The starting design is an antibody Fv modelled against a plasmid stabilization system protein from Methanoculleus. Every structure and binding outcome here comes from computation, not experiment.

Target sequence: MYALIYSPGAQKDVAGLPRDMAVRIHTSLKKIKADLYNHVRKLEGSFAVPLYSYRIGQYRCILTIEDNKLVIFVVEIGYKNISRKY

Starting design: VH: EVQLQQSGTVLARPGASVKMSCKASGYTFTDDFMHWVKQRPGQGLEWIGTIDLGDGDTSYNQKFKGKAKLTAVTSASTAYMEVSSLTNEDSAVYYCTRGGPVYQQGLAYWGQGTSVTVSS VL: DVLMTQTPLSLPVSLGDQASISCRSSQSVPPFFGTIEMEWYLQKPGQSPKLLIYKVSNRASGVPDRFSGSGSGTDFTLKISRVEAEDLGVYYCFQHTDVGTFGGGTKLEIK

Modelled complex:
Amino acid sequence: MYALIYSPGAQKDVAGLPRDMAVRIHTSLKKIKADLYNHVRKLEGSFAVPLYSYRIGQYRCILTIEDNKLVIFVVEIGYKNISRKY
Amino acid sequence: EVQLQQSGTVLARPGASVKMSCKASGYTFTDDFMHWVKQRPGQGLEWIGTIDLGDGDTSYNQKFKGKAKLTAVTSASTAYMEVSSLTNEDSAVYYCTRGGPVYQQGLAYWGQGTSVTVSS
Amino acid sequence: DVLMTQTPLSLPVSLGDQASISCRSSQSVPPFFGTIEMEWYLQKPGQSPKLLIYKVSNRASGVPDRFSGSGSGTDFTLKISRVEAEDLGVYYCFQHTDVGTFGGGTKLEIK
Repeated sequence: MYALIYSPGAQKDVAGLPRDMAVRIHTSLKKIKADLYNHVRKLEGSFAVPLYSYRIGQYRCILTIEDNKLVIFVVEIGYKNISRKY
Repeated sequence: EVQLQQSGTVLARPGASVKMSCKASGYTFTDDFMHWVKQRPGQGLEWIGTIDLGDGDTSYNQKFKGKAKLTAVTSASTAYMEVSSLTNEDSAVYYCTRGGPVYQQGLAYWGQGTSVTVSS
Repeated sequence: DVLMTQTPLSLPVSLGDQASISCRSSQSVPPFFGTIEMEWYLQKPGQSPKLLIYKVSNRASGVPDRFSGSGSGTDFTLKISRVEAEDLGVYYCFQHTDVGTFGGGTKLEIK
């Protein structure tokens, strides 16, 4: 139902990962579409749009979710603790 | 330190099956995949397949579909490969191999190999 | 499936020579998120393989800078600028964008 879109920065992040981890992250993000809000944590703060964090092993994905367009937009992917930037 | 310890040498009869093990340590078992590689005596490396140790999903080289079966037991930090309907062509050293911690690229860690000899 | 053809099968060298090993894929190895998952491994006699190069051209940790990888499309190359005794063994290319495939191997040996 939701479309999964990677920002240019997130695409670069994935390209820098080990092959197996890039595959796992992409597959995991595709699987959570059906039960999205039970898998993500909303980040605290004053953002232009709500930001969410999704954990995959030692990695974190920072997302925006556009419910009116049914889009999961991947903002950034990185090693744990990247959510502290937000 | 990441270590992969494989089970010992197997002598088997044609038509039998063998199940070999690869015990992982030094890196969270479920944070990565496990790959298996075959090498016949005096020959090159052949990729058999991989298993995602987090969810059990497998992917196989077409040549080994139906011949090899990859499984894992998370509580034992152990991956397994079963090779069935053994013939002389299955006599080989079998390696398990995986990546490592978050920044480790490629198949950086290899087991010592399990030697399988199929004889009549 | 992508077949990987390595040449030469055997590469006799003198120590200090430059060595070049070629790997050709049967079809373009499509990038996954802009990367080509092409790797090079060295296997010394009686040992497990050791990673040298990942993602075409990046040296793995601890690999000397005399090793370099390059290539795109269907043609990939591993170069050793000055061969040392510790470099002798069998070299394998490996692609793993989807189903993984090793090349047939190249034995680097002393003349």

Binder residues carry H: or L: for the heavy or light chain, and target residues have no prefix. Numbering runs sequentially along each chain rather than by an antibody scheme.

The Fv sits over the target helix that includes Arg19 to Lys30. H:Asp52 forms a salt bridge with Arg24, H:His35 hydrogen-bonds to Asp20, and H:Phe33 lies against Asp20 and Met21, while CDR-H3 reaches Gln58, Tyr59 and Tyr79. L:Phe32 and L:Phe33 cover a patch around Tyr6, Val23 and His26, and the CDR-L3 backbone hydrogen-bonds to Arg19. This design is the first running best.

## Variant 1

H:D32E/H:D57L replaces two aspartates: H:Asp32 rests on Met21 near the like-charged Asp20, and H:Asp57 grazes Lys31. With these changes, predicted binding comes out far weaker than for the running best. H:Glu32 only brushes Arg24, and H:Leu57 gains nothing. Losing the Met21 contact may contribute, but hardly explains so large a drop.

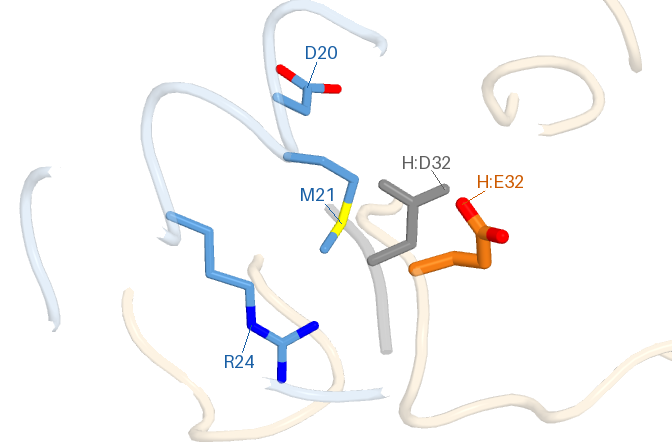
H:D32E with Asp20, Met21 and Arg24, showing the old side chain in gray, the new one in orange and target residues in blue. The close-ups each come from a single predicted structure, whose polar contacts are dashed; some don't hold up in repeat predictions, and the text doesn't count them.

## Variant 2

H:Y103G/L:T97I removes a ring that lies on Tyr79 and a threonine whose backbone bonds to Arg19. The computed outcome is no real change in binding, so the starting design stays. The pose shifts, H:Gly103 has no lasting contact, L:Ile97 skims the helix, and L:His96 picks up Val23. The ring's contact with Tyr79 appears replaceable.

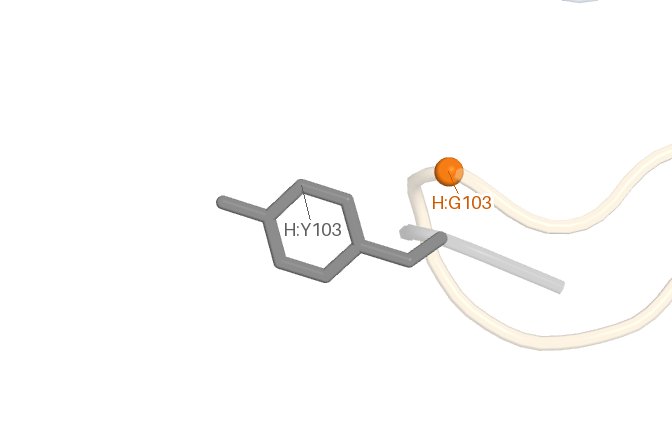
H:Y103G, with the old binder laid onto the new pose and no target residue close enough to draw.

## Variant 3

In H:D57Y/H:L107F/L:H96F, the outgoing H:Asp57 grazes Lys31, H:Leu107 has no steady contact, and L:His96 lies on Arg19 and bonds to it through the backbone. Modelling places the variant above the running best, and all three changes are carried forward.

In a shifted pose, H:Tyr57 lies against Arg24, H:Phe107 against Arg19, and L:Phe96 against Arg19 and Val23. Aromatic rings pair well with arginine's flat, charged group and aliphatic stem, which plausibly explains the gain, though no single change can be credited.

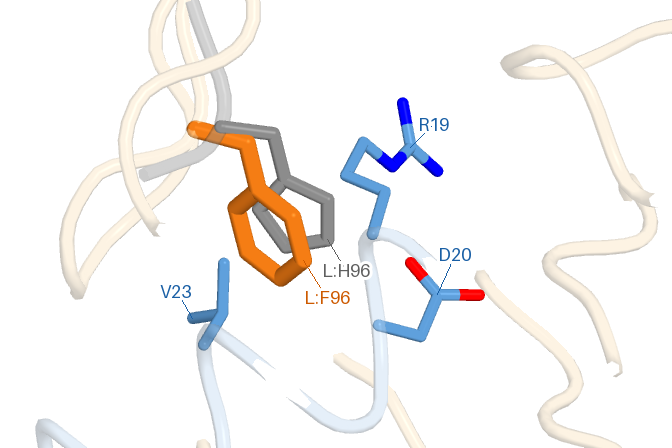
L:H96F with Arg19, Asp20 and Val23, the old binder laid onto the new pose.

## Variant 4

H:F33L/L:F32P/L:F33V removes three rings. H:Phe33 spans Asp20, Met21 and Arg24, L:Phe33 meets Tyr6 and His26, and L:Phe32 now has no steady contact. The binder is predicted to hold the target less avidly. L:Pro32 reaches Tyr6 and His26, but H:Leu33 keeps only Asp20, L:Val33 keeps only His26, and L:Glu37 leaves Arg19. Thinner coverage of the helix is a likely cause.

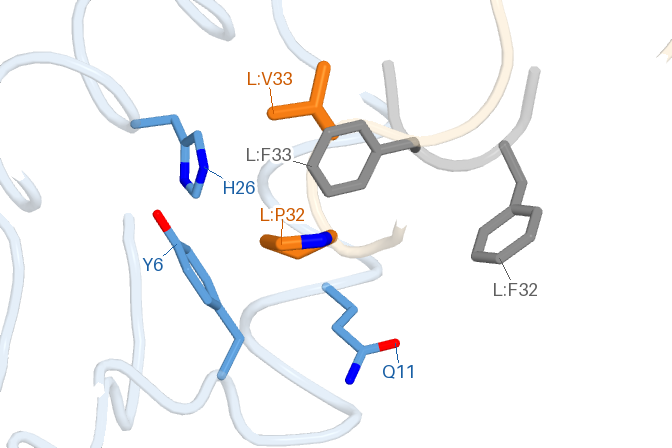
L:F32P/L:F33V with Tyr6, Gln11 and His26, the old binder laid onto the new pose.

## Variant 5

H:D55Y/H:F107P/L:F96D replaces an aspartate salt-bridged to Arg24 and both rings on Arg19. Following these changes, the modelled complex is far less stable. No reliable pose emerges, so the new contacts are unknown. Stripping partners from both arginines at once may be responsible.

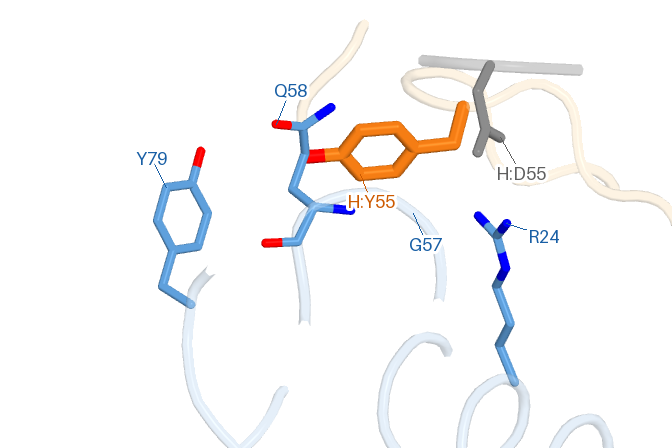
H:D55Y laid onto the earlier pose, with Arg24, Gly57, Gln58 and Tyr79.

## Variant 6

H:H35K/L:F32Y/L:D98Q alters the histidine bonded to Asp20, the unengaged L:Phe32, and an aspartate that hydrogen-bonds to Thr27 and pairs with Lys30. Predicted binding comes out weaker than for the running best.

H:Lys35 forms a salt bridge with Asp20, L:Glu37 forms one with Arg19, and L:Tyr32 covers Ala22, Val23 and His26. However, L:Gln98 only brushes Thr27 and Lys30, and H:Phe107 leaves Arg19. These losses, or the cost of burying a lysine, may outweigh the added contacts.

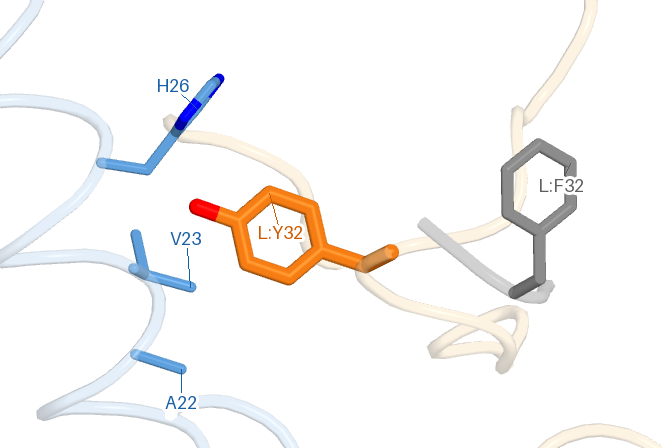
L:F32Y with Ala22, Val23 and His26, the old binder laid onto the new pose.

## Variant 7

H:F33T/H:F107D/L:T97H exchanges the ring over Asp20, Met21 and Arg24, a ring on Arg19, and a threonine skimming Val23 and Thr27. The computed outcome is a large loss of binding, with no dependable pose. Small polar side chains probably cannot replace the two rings' surface, even when one is an acid that could pair with Arg19.

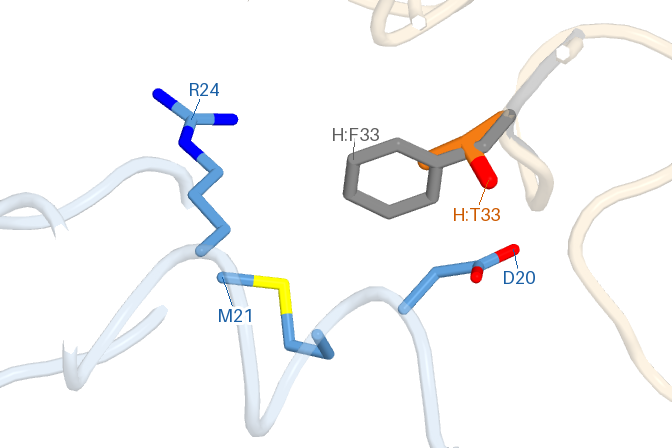
H:F33T laid onto the earlier pose, with Asp20, Met21 and Arg24.

## Variant 8

H:H35Y/L:G34S/L:D98E enlarges the partner of Asp20, a glycine without target contact, and the partner of Thr27 and Lys30. The prediction places it far below the running best. H:Tyr35 still bonds to Asp20 and L:Glu98 still pairs with Lys30, but the Thr27 bond disappears and L:Phe33 leaves His26. Side-chain size may matter here even when the bonding chemistry is preserved.

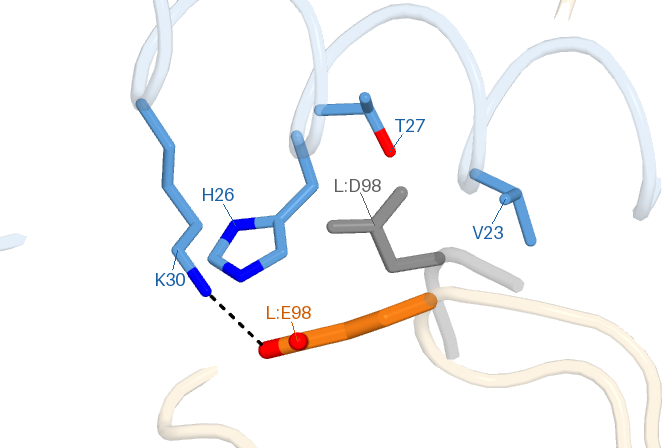
L:D98E with Val23, His26, Thr27 and Lys30.

## Variant 9

H:D52Q/H:V102I changes an aspartate paired with Arg24 and a valine resting on Pro18. The binder is expected to hold the target much as before, and the running best stays. H:Gln52 hydrogen-bonds to Arg24 and H:Ile102 keeps Pro18, while H:His35 and H:Phe107 lose packing. A neutral partner for Arg24 seems adequate here, perhaps because H:Asp55 still supplies a charge.

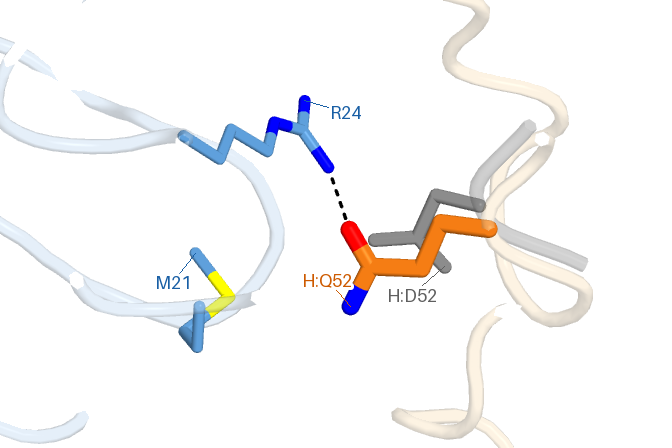
H:D52Q with Met21 and Arg24.

## Variant 10

H:D52T/H:Y57R/L:F96M replaces an acid and a ring on Arg24, along with the ring on Arg19 and Val23. The resulting complex is predicted to be far less stable, and its pose is unresolved. Putting a positive charge near Arg24 while removing an acid is a plausible cause, as is losing the two rings.

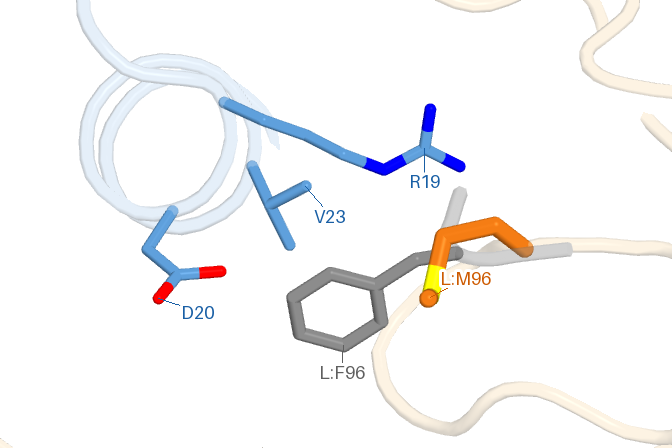
L:F96M with Arg19, Asp20 and Val23.

## Variant 11

In H:Y57H/L:T35N/L:E37R, the outgoing tyrosine lies on Arg24, the threonine has no steady contact, and the glutamate lies on Arg19. Computed binding comes out far weaker than for the running best. H:His57 keeps Arg24, L:Asn35 stays free, and L:Arg37 rests on Arg19 and bonds to its backbone. Since the contacts survive, repulsion between these neighbouring arginines is a reasonable suspect.

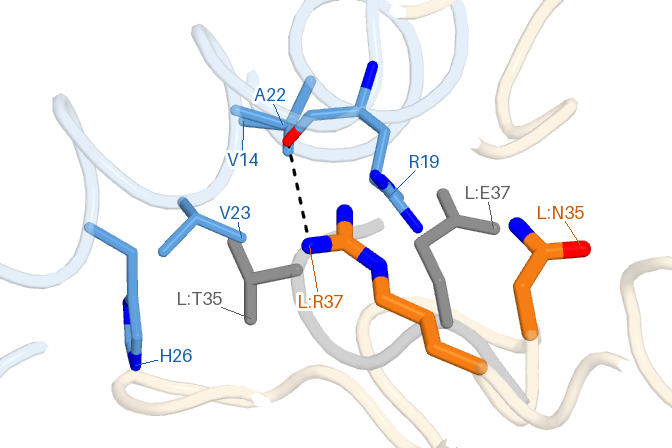
L:E37R/L:T35N with Val14, Arg19, Ala22, Val23 and His26.

## Variant 12

H:F33D/H:D55E/H:G106I alters the ring spanning Asp20, Met21 and Arg24, an acid paired with Arg24, and a glycine grazing Arg19. The predicted outcome is a large loss of binding, without a trustworthy pose. H:Asp33 might repel Asp20, and isoleucine might not fit where glycine does.

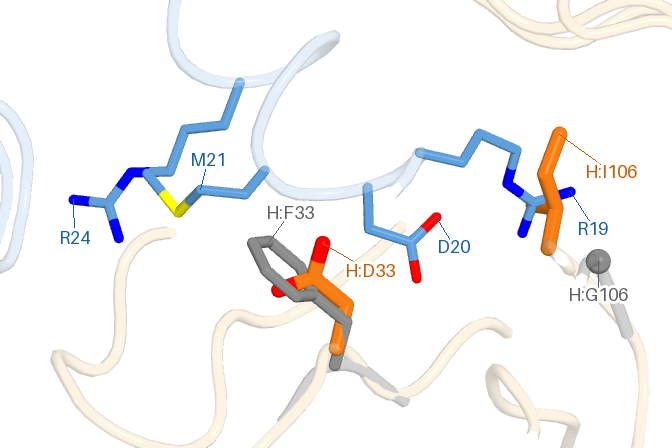
H:F33D/H:G106I laid onto the earlier pose, with Arg19, Asp20, Met21 and Arg24.

## Variant 13

H:F107W/L:T35N enlarges a ring on Arg19 and swaps the unengaged L:Thr35. Modelling places it level with the running best, which is retained. H:Trp107 only brushes Arg19 and Asp20, but H:Tyr103 gains Pro18 and L:Glu37 pairs with Arg19, possibly compensating. L:Asn35 again touches nothing steadily, suggesting that it contributes little to the drop in variant 11.

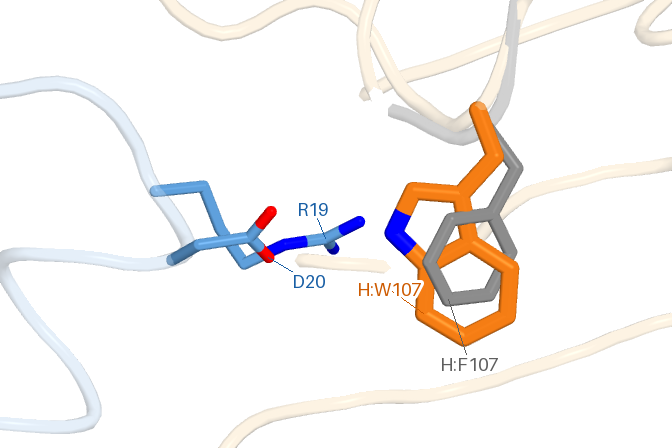
H:F107W with Arg19 and Asp20.

## Variant 14

H:D55G/H:Y57R/L:F96W replaces an acid and a ring on Arg24 and enlarges the ring on Arg19 and Val23. The binder is predicted to hold the target far less avidly. In a different pose, H:Gly55 has no lasting contact, H:Arg57 sits near the like-charged Lys31, and L:Trp96 lies on Asp20. As in variant 10, making CDR-H2 more positive probably disfavors this basic surface.

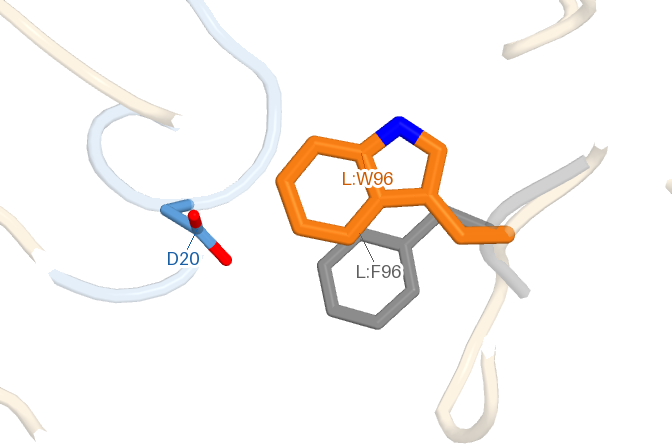
L:F96W with Asp20, the old binder laid onto the new pose.

## Variant 15

H:V102L/H:F107Q changes the valine on Pro18 and a ring on Arg19. Following these changes, the modelled complex is less stable. Neither new side chain holds a contact, although H:Tyr103 reaches Arg19. Together with the proline, aspartate and tryptophan variants, this suggests that H:107 prefers an aromatic residue, though it is never changed alone.

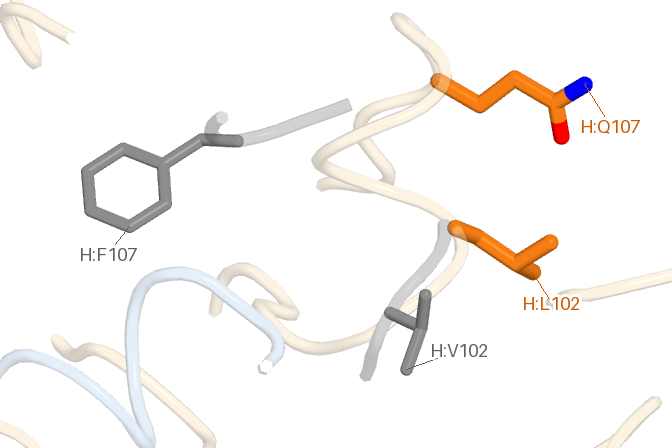
H:V102L/H:F107Q, with the old binder laid onto the new pose and no target residue close enough to draw.

## Variant 16

H:P101L/L:E37F replaces a proline without target contact and the glutamate on Arg19. The computed outcome is no real change in binding, and neither change is kept. H:Leu101 stays free, and L:Phe37 covers Arg19, Ala22 and Val23, while L:Phe33 loses His26. The gain and loss may cancel.

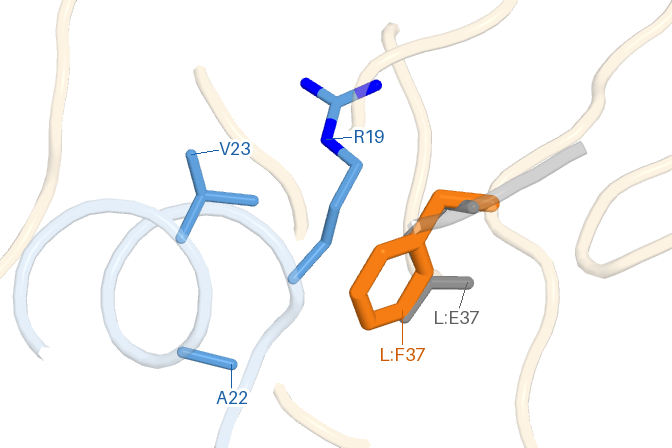
L:E37F with Arg19, Ala22 and Val23.

## Variant 17

L:F33L/L:I36L changes the ring on Tyr6 and His26 and an isoleucine with no steady contact. The prediction places it above the running best, and both changes are carried forward. L:Leu33 keeps His26, L:Leu36 brushes Ala15 and Arg19, and L:Phe32 settles onto Tyr6. The benefit may come from CDR-L1 repacking so that neighbouring side chains share the patch, but the two changes cannot be separated.

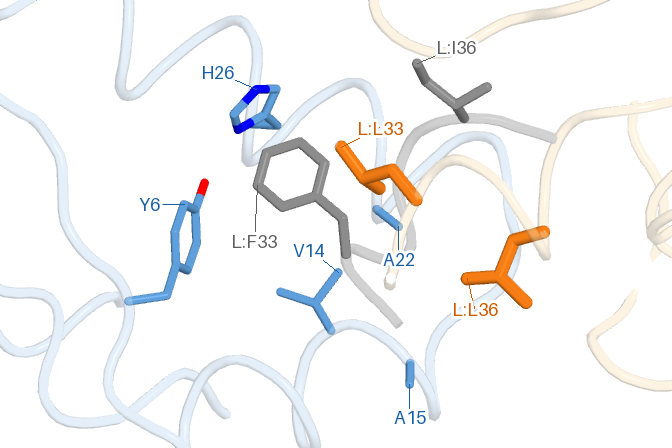
L:F33L/L:I36L with Tyr6, Val14, Ala15, Ala22 and His26.

## Variant 18

H:Q105P/L:E37I/L:T97S alters three glancing contacts: H:Gln105 with Arg19, L:Glu37 now with Val23, and L:Thr97 with Val23, His26 and Thr27. The binder is expected to hold the target much as before, so the running best stands. The new residues remain peripheral. H:Val102 gains Leu17 and L:Pro30 gains His26, perhaps offset by H:Asp32 approaching the like-charged Asp20.

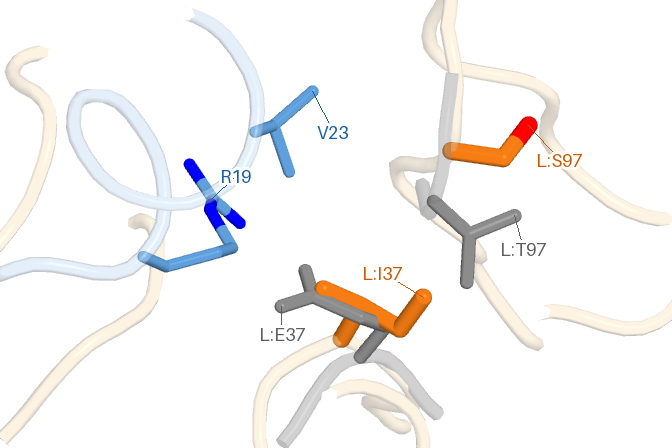
L:T97S/L:E37I with Arg19 and Val23.

## The best design and what the target favors

The best design overall is variant 17, which carries H:D57Y/H:L107F/L:F33L/L:I36L/L:H96F. It is predicted to bind far better than the starting design, with a confidently modelled interface.

Final design: VH: EVQLQQSGTVLARPGASVKMSCKASGYTFTDDFMHWVKQRPGQGLEWIGTIDLGDGYTSYNQKFKGKAKLTAVTSASTAYMEVSSLTNEDSAVYYCTRGGPVYQQGFAYWGQGTSVTVSS VL: DVLMTQTPLSLPVSLGDQASISCRSSQSVPPFLGTLEMEWYLQKPGQSPKLLIYKVSNRASGVPDRFSGSGSGTDFTLKISRVEAEDLGVYYCFQFTDVGTFGGGTKLEIK

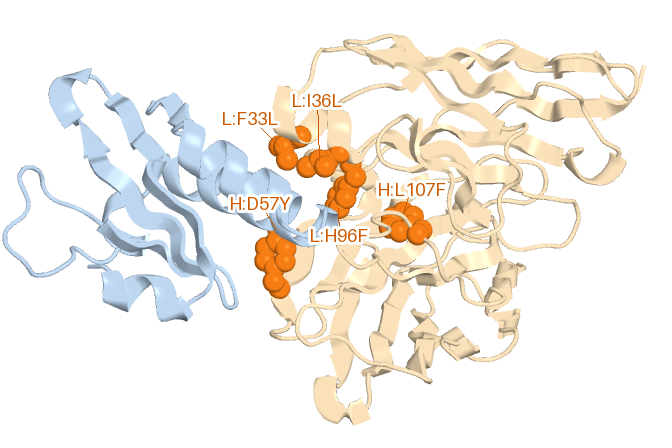
The final complex, with the target in pale blue, the binder in pale orange and side chains that differ from the start as orange spheres.

The predictions favor surrounding both Arg19 and Arg24 with aromatic rings and acids. Arg24 meets H:Phe33 and H:Tyr57 and pairs with H:Asp52 and H:Asp55, although glutamine appears acceptable at H:52. Arg19 meets H:Phe107 and L:Phe96 and pairs with L:Glu39, with tryptophan tolerated at H:107.

Around that core, they favor compact polar partners, namely H:His35 for Asp20 and L:Asp98 for Thr27 and Lys30. Hydrophobic side chains suit CDR-L1, where L:Phe32 covers Tyr6, Gln11 and Val14 and L:Leu33 rests on His26.

Because every variant combines changes, the cautions are inferences. The predictions argue against positive charge at H:57 or L:37, non-aromatic replacements for H:Phe33, H:Phe107 or L:Phe96, and longer side chains at H:35 or L:98. Extra contacts at the rim are unlikely to help if they cost the rings and polar partners along the helix.